# Side-chain preferences of a minibinder against an anti-anti-sigma factor

The starting design was a 94-residue minibinder, modelled with one helix lying across its target and a single strand paired with a strand of the target. That target was an anti-anti-sigma factor from Pseudonocardiaceae.

Target sequence: MSLQVAGGGVVVSLKRAGTTSVLVVRGCVDAEAVPALREAADALVEGAGGAVVDLSDLSFFSSAAVEVLVAVSRRLAARGSRLHLVVSPVVHRVLCREGAEALFELHEFPAEAEEAAGARRDHPVLLSTYRWTAPTAPGEAAARAVTSCV

Starting design: SALAEAYFNEVMERAYLNGDPLPEELRRRLMKALGKSDEEFDAYLEEEGKVLRKVVETAKKLKMPFEIEFTLAPELAAELDDLLTRLGREYFSR

Here is the predicted structure of the unmutated complex.
Amino acid sequence: MSLQVAGGGVVVSLKRAGTTSVLVVRGCVDAEAVPALREAADALVEGAGGAVVDLSDLSFFSSAAVEVLVAVSRRLAARGSRLHLVVSPVVHRVLCREGAEALFELHEFPAEAEEAAGARRDHPVLLSTYRWTAPTAPGEAAARAVTSCV
Amino acid sequence: SALAEAYFNEVMERAYLNGDPLPEELRRRLMKALGKSDEEFDAYLEEEGKVLRKVVETAKKLKMPFEIEFTLAPELAAELDDLLTRLGREYFSR
Repeated sequence: MSLQVAGGGVVVSLKRAGTTSVLVVRGCVDAEAVPALREAADALVEGAGGAVVDLSDLSFFSSAAVEVLVAVSRRLAARGSRLHLVVSPVVHRVLCREGAEALFELHEFPAEAEEAAGARRDHPVLLSTYRWTAPTAPGEAAARAVTSCV
Repeated sequence: SALAEAYFNEVMERAYLNGDPLPEELRRRLMKALGKSDEEFDAYLEEEGKVLRKVVETAKKLKMPFEIEFTLAPELAAELDDLLTRLGREYFSR
């Protein structure tokens, strides 16, 4: 039986390769995942350099998360940069519905986004990976996760 | 090797968070690979330390388990494996 935690089934990884930061998000980004995404996005923009958010492998993407991406885009624009996103068709549709797609450089593949974000100026020698996993409440949340997030 | 990976993660975390000096041989090899002078490497460590501190604060605020991993490019990891294994053996033998 698969377990699905409403708002708790997200894994967020921040990767640092040279000057480029890549925030990788997996799982279910519902409204309950937004605080985790927001804090990870703050860490993403803490580093100087290019910024990528990889949303290409999500089971669900709430429109509530779009505001986080918009805020990141604004912070990067203030320093002359644009946010690069790796999107699936589902994520792209949500961005279009929210009227936000023009704020980003959209990509289908992570390597494309990383190159465009400036990764080609640094050869990645040292990769730093930070990974947050939303806890699954024992028993109760596990029983409900099957029915609520896909 | 697993020992080399464990040591590398420990020593880099301490360098980023506490400012602990890297063993000189390791520092020199990393500086060469990154193409950085002493001053540039210290600035690099400081900048990465700022990011790591933010990550730690994020984990505390969210009360989420988190993992830290520092890895080297495969060729460099292979080149340094004997060094890291030796340093790790000395470090963890206490």

All structures were computed rather than measured, and every effect on binding was a judgement drawn from the predicted interface.

Binder residues 65 to 73 ran antiparallel to target residues 125 to 133, joined by backbone hydrogen bonds. Hydrophobic side chains from this strand and from the binder's third helix covered target Tyr130 and Trp132. The same helix rested against the target helix spanning Ala36 to Glu46, while binder Phe8, Leu34 and Tyr44 gathered around target Val125 and Leu126. Each mutant was made from the running best and compared with it.

## E69L

Replacing Glu69 with leucine in the middle of the binder strand gave a far poorer predicted binder than the starting design. Glu69 had paired through its backbone with target Thr129, but the mutant could not be placed reliably on the target. Leucine can form the same backbone bonds, so the contacts did not explain the loss.

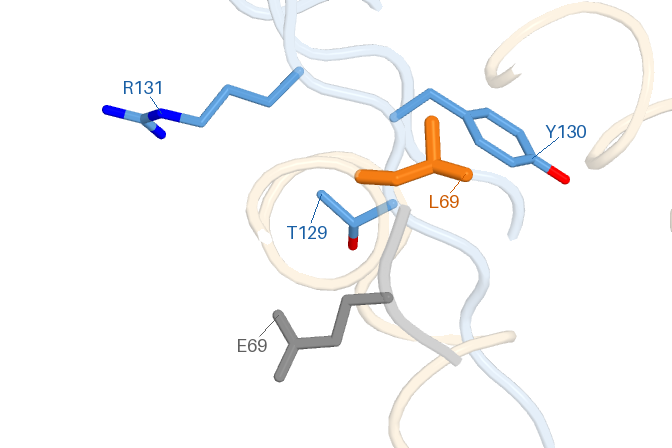
E69L laid onto the earlier design's pose, with the old side chain in gray, the new one in orange, and target Thr129, Tyr130 and Arg131 in blue. Throughout, dashed lines are the polar contacts of just the one model drawn; the text counts only contacts that most of the models share.

## P65K

P65K, at the start of the binder strand, produced a large predicted gain and became the running best. Pro65 had made a backbone hydrogen bond with target Thr133. Lysine kept it, extended the pairing to target Ala134 and formed a salt bridge with target Glu140. Nearby, binder Val55 gained a hydrogen bond to target Trp132 and binder Glu67 met target Thr133, although binder Tyr44 left target Leu126. Proline lacks a backbone amide hydrogen and restricts the chain, so both freer strand pairing and the new charge may have helped.

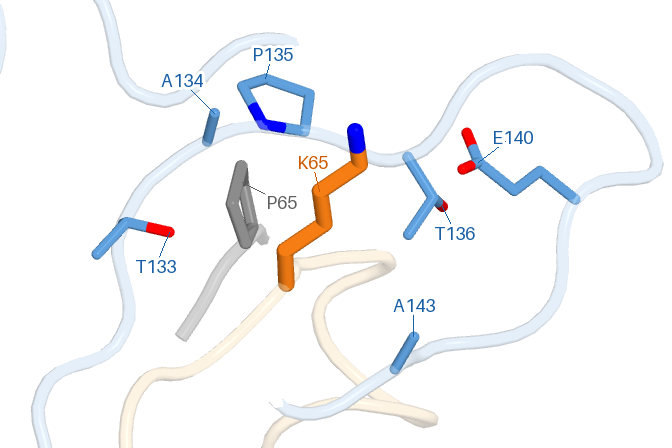
P65K, with the old binder laid onto the new pose beside target Thr133, Ala134 and Glu140.

## K54H

With K54H in the third helix, the modelled interaction became much weaker. Lys54 had stretched along target Asp42, Ala43 and Glu46, whereas histidine reached only Ala43. Binder Glu47 also lost its hydrogen bond to the backbone of target Ala48. A long, positive side chain probably suited this acidic surface better than a shorter, mostly neutral ring.

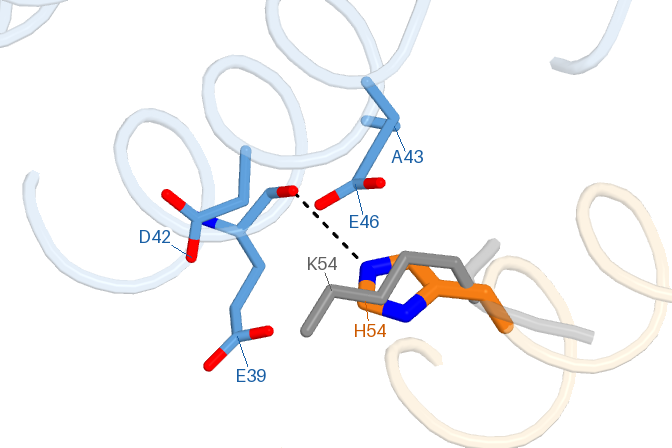
K54H opposite target Glu39, Asp42, Ala43 and Glu46.

## K60E

The charge reversal K60E, further along that helix, left predicted binding essentially unchanged and was not carried forward. Lysine and glutamate each only grazed target Ala142, which suggested that the position lay too far toward the rim for its charge to matter.

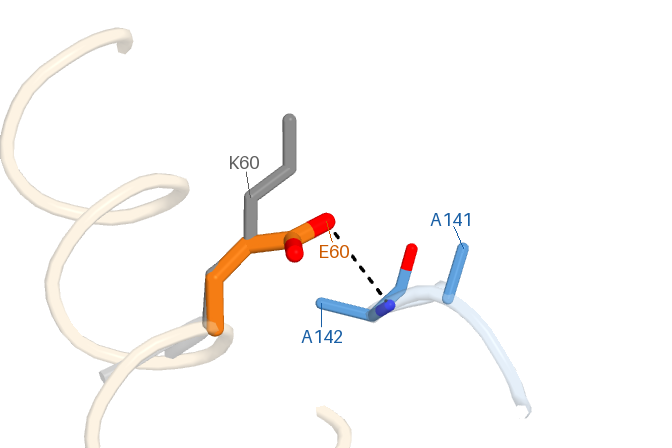
K60E near target Ala141 and Ala142.

## L72Y

L72Y, at the far end of the binder strand, underperformed the running best by a wide margin in silico. Leu72 had lightly brushed target His123, Val125 and Leu126, and tyrosine retained faint contact with the latter two. At the strand's other end, binder Lys65 and Glu67 lost some contact with target Thr133. The bulky ring may have disturbed the binder's own packing and thus the seating of its strand.

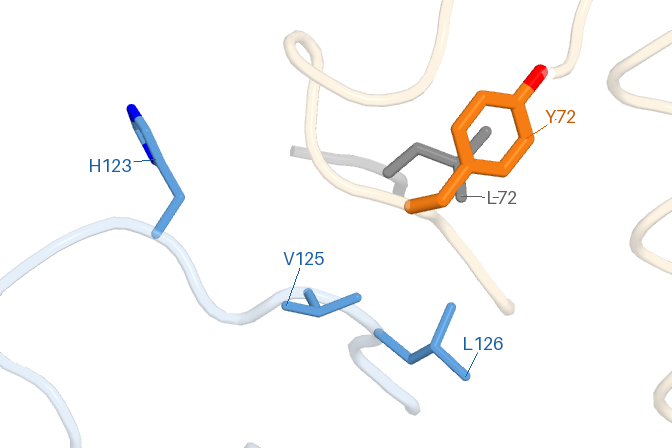
L72Y beside target His123, Val125 and Leu126.

## L34W

The L34W mutant, altered in the second helix, was predicted to bind far worse. Leucine had rested on target Val125; tryptophan spread over Pro124, Val125 and Leu126 and hydrogen-bonded to the backbone of target His123. Elsewhere, however, binder Val55 lost its hydrogen bond to target Trp132, and contacts with target Thr133 thinned. The large ring may have fitted only by shifting the binder, so that more local contact did not mean a better interface.

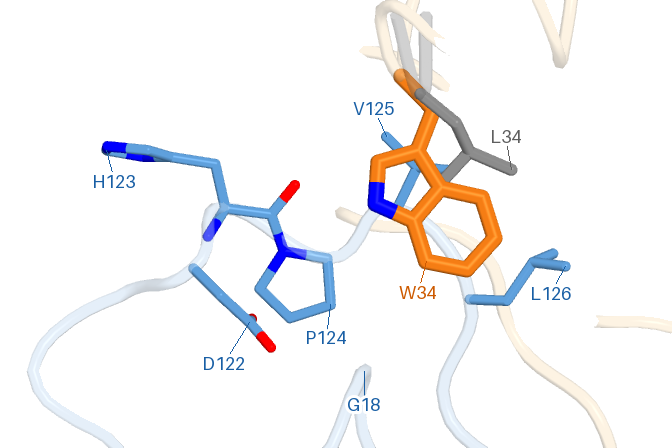
L34W with target His123, Pro124, Val125 and Leu126.

## L34S

Serine at the same position, L34S, also caused a large predicted loss. It scarcely reached target Val125, and new contacts from binder Leu30, Ala33 and Tyr44 to target Val125 or Leu126 did not compensate. Taken with L34W, this suggested that the site favored a hydrophobic side chain of intermediate size.

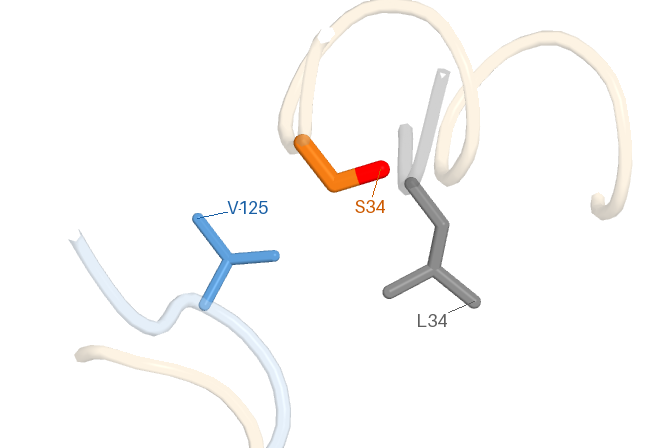
L34S next to target Val125.

## T71S

T71S, in the binder strand, made the modelled interaction much weaker. Both residues paired through the backbone with target Leu127, but only threonine lay against target His123. Its extra methyl group probably supplied that contact in this pose.

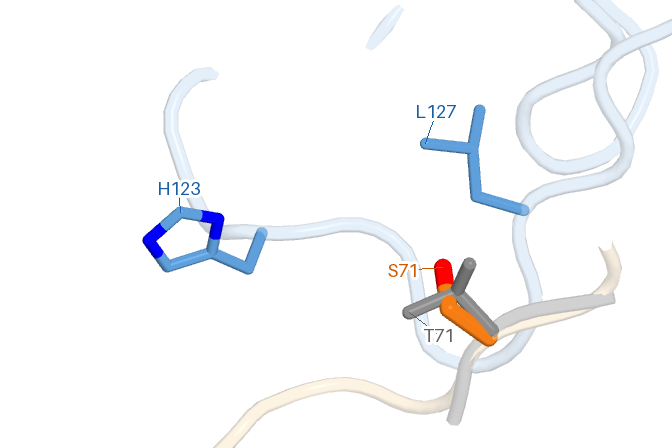
T71S with target His123 and Leu127.

## L62S

At the end of the third helix, L62S yielded a poorer predicted binder. Leu62 had covered target Ala36 and Glu39, whereas serine offered a hydrogen bond to Glu39. Binder Lys54 also withdrew from target Asp42 and Ala43. The polar bond apparently could not replace the nonpolar surface that held the two helices together.

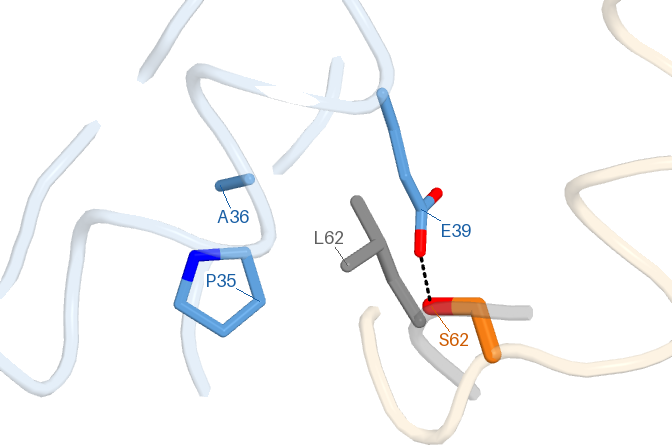
L62S facing target Pro35, Ala36 and Glu39.

## M12S

M12S, in the first helix, underperformed heavily in silico. Met12 had made only marginal contact with target Leu126, yet the mutant had no dependable bound arrangement. Methionine may have supported the binder's hydrophobic core behind the interface, a role that a small polar residue would fill poorly.

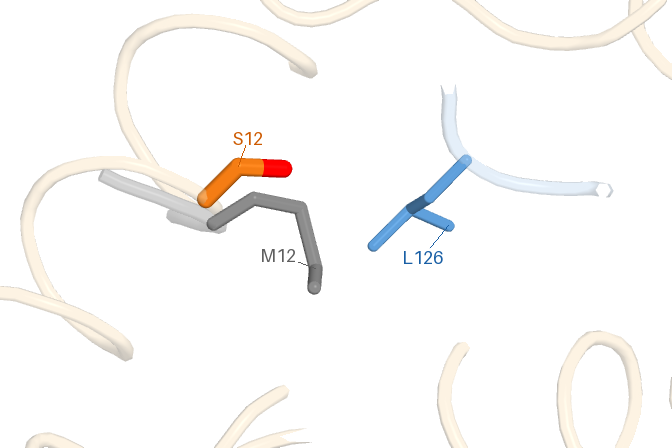
M12S near target Leu126.

## M64A

A predicted loss followed M64A, in the loop leading into the binder strand. Met64 had nestled among target Leu3, Trp132, Thr133 and Ala134, while alanine merely skimmed Trp132, Thr133 and nearby target residues. The long, flexible methionine probably filled a space that a methyl group left open.

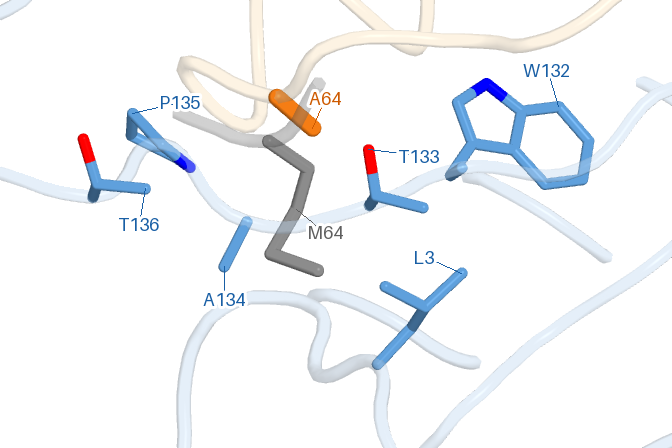
M64A among target Leu3, Trp132, Thr133 and Ala134.

## L72I

The strand mutant L72I was predicted to bind far worse than the running best, still the P65K design. Isoleucine stayed in light contact with target Val125 and Leu126 and lost the faint touch on His123, too small a difference to explain the result. Since tyrosine had also fared badly, the position may have required leucine's particular shape for packing within the binder.

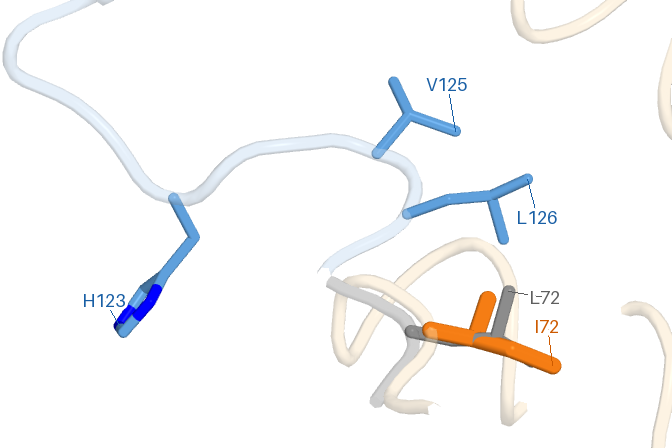
L72I beside target His123, Val125 and Leu126.

## F66L

F66L, near the start of the strand, outperformed the P65K design in silico, and the double mutant became the running best. Phe66 had contacted target Trp132, Ala143 and Arg144, with a backbone hydrogen bond to Ala145. Leucine gave up those contacts with the target's tail and lay against both Tyr130 and Trp132. Binder Lys65 gained contact with target Pro135, while some contact with target Thr133 was lost. The smaller side chain plausibly fitted the aromatic pair more closely.

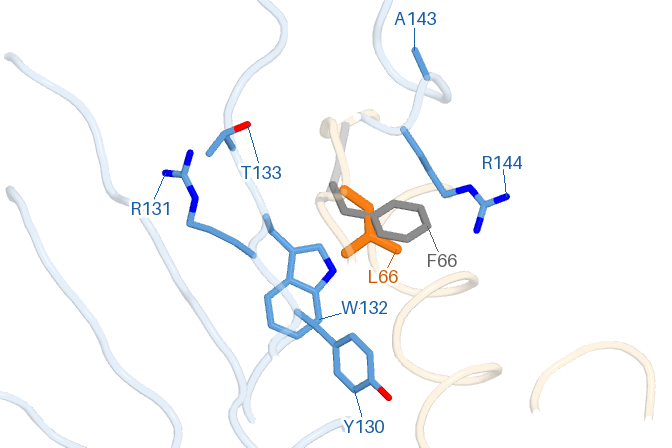
F66L with target Tyr130, Trp132, Ala143 and Arg144.

## T71S with P65K and F66L

Repeated on the new running best, T71S made no appreciable difference to predicted binding and was not kept. Threonine and serine again both paired with target Leu127, but here threonine had no contact with target His123 to lose. This may explain why the cost of the same mutation depended on its background.

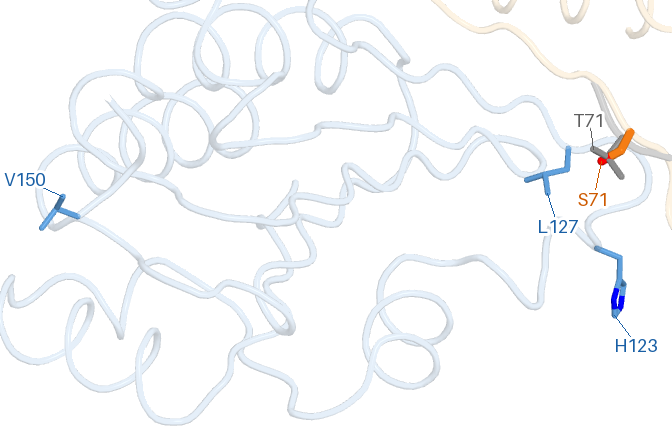
T71S with target His123, Leu127 and Val150.

## K65L

The modelled interaction weakened sharply with K65L, at the start of the strand. Leucine preserved the backbone bond to target Thr133 but leaned on Glu140 instead of Pro135. In the third helix, binder Glu47, Lys50 and Val51 lost contacts with target Ala48 or Glu46, although binder Lys54 gained a salt bridge to Glu46. Leucine has the amide hydrogen that proline lacks, so lysine's advantage probably involved its charged side chain too, even though the running best no longer showed the Glu140 salt bridge.

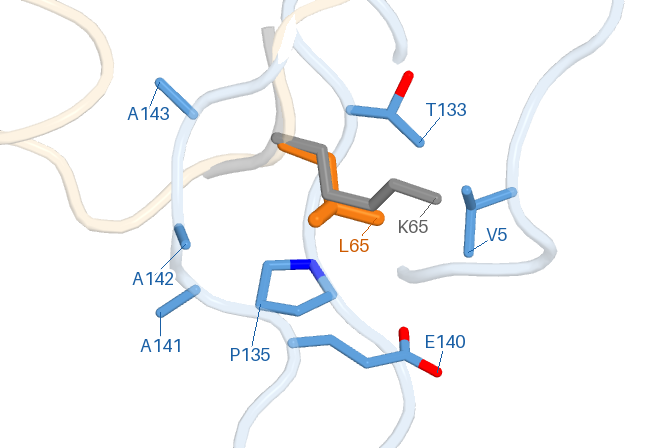
K65L near target Thr133, Pro135 and Glu140.

## E5D

E5D, in the first helix, performed on a par with the running best in silico and was not retained. Neither residue made persistent contact with the target, and shortening the side chain while keeping its charge appeared to matter little.

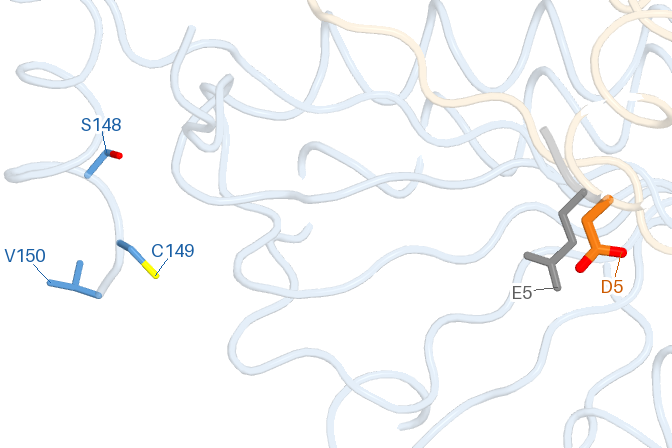
E5D with target Ser148, Cys149 and Val150.

## P65K with F66L, and what the target favored

The best design overall carried P65K and F66L. It was predicted to bind far better than the starting design, and its interface was modelled with confidence.

Final design: SALAEAYFNEVMERAYLNGDPLPEELRRRLMKALGKSDEEFDAYLEEEGKVLRKVVETAKKLKMKLEIEFTLAPELAAELDDLLTRLGREYFSR

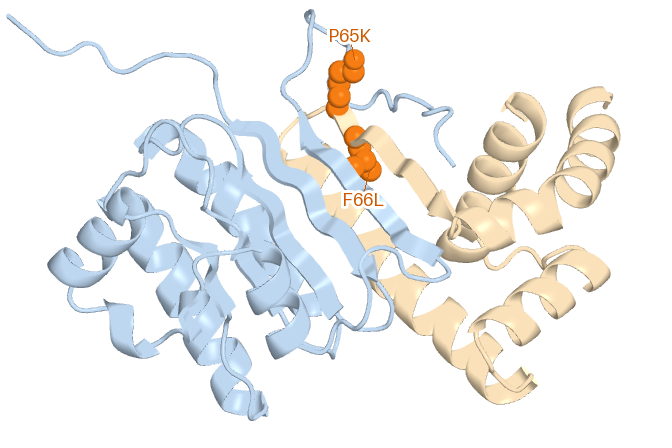
The final complex, with the target in pale blue, the binder in pale orange, and the P65K and F66L side chains as orange spheres.

The predictions favored a binder strand paired along target Val125 to Thr133 through the backbones of Lys65, Glu67, Glu69, Thr71 and Ala73. Side chains mattered even there: lysine was preferred to proline or leucine at 65, glutamate to leucine at 69, and threonine was the safer choice at 71. Target Tyr130 and Trp132 were covered by binder Leu52, Val55, Thr58, Met64, Leu66, Ile68 and Phe70, a largely hydrophobic surface that favored length at 64 and leucine over phenylalanine at 66.

Around this core, the preferred design placed Lys54 and Lys61 against the target's acidic helix, Leu62 on target Ala36 and Glu39, and Glu48 opposite target Arg16. Near target Val125 and Leu126, the models favored leucine at binder positions 34 and 72 and methionine at 12.

The predictions argued against shrinking hydrophobic residues to serine or alanine, introducing large rings at 34 or 72, moving the branch point at 72, and replacing Lys54 with histidine. Binder positions 5 and 60 tolerated the changes tried, but positions 12 and 72 showed that slight contact with the target did not make a residue safe to change.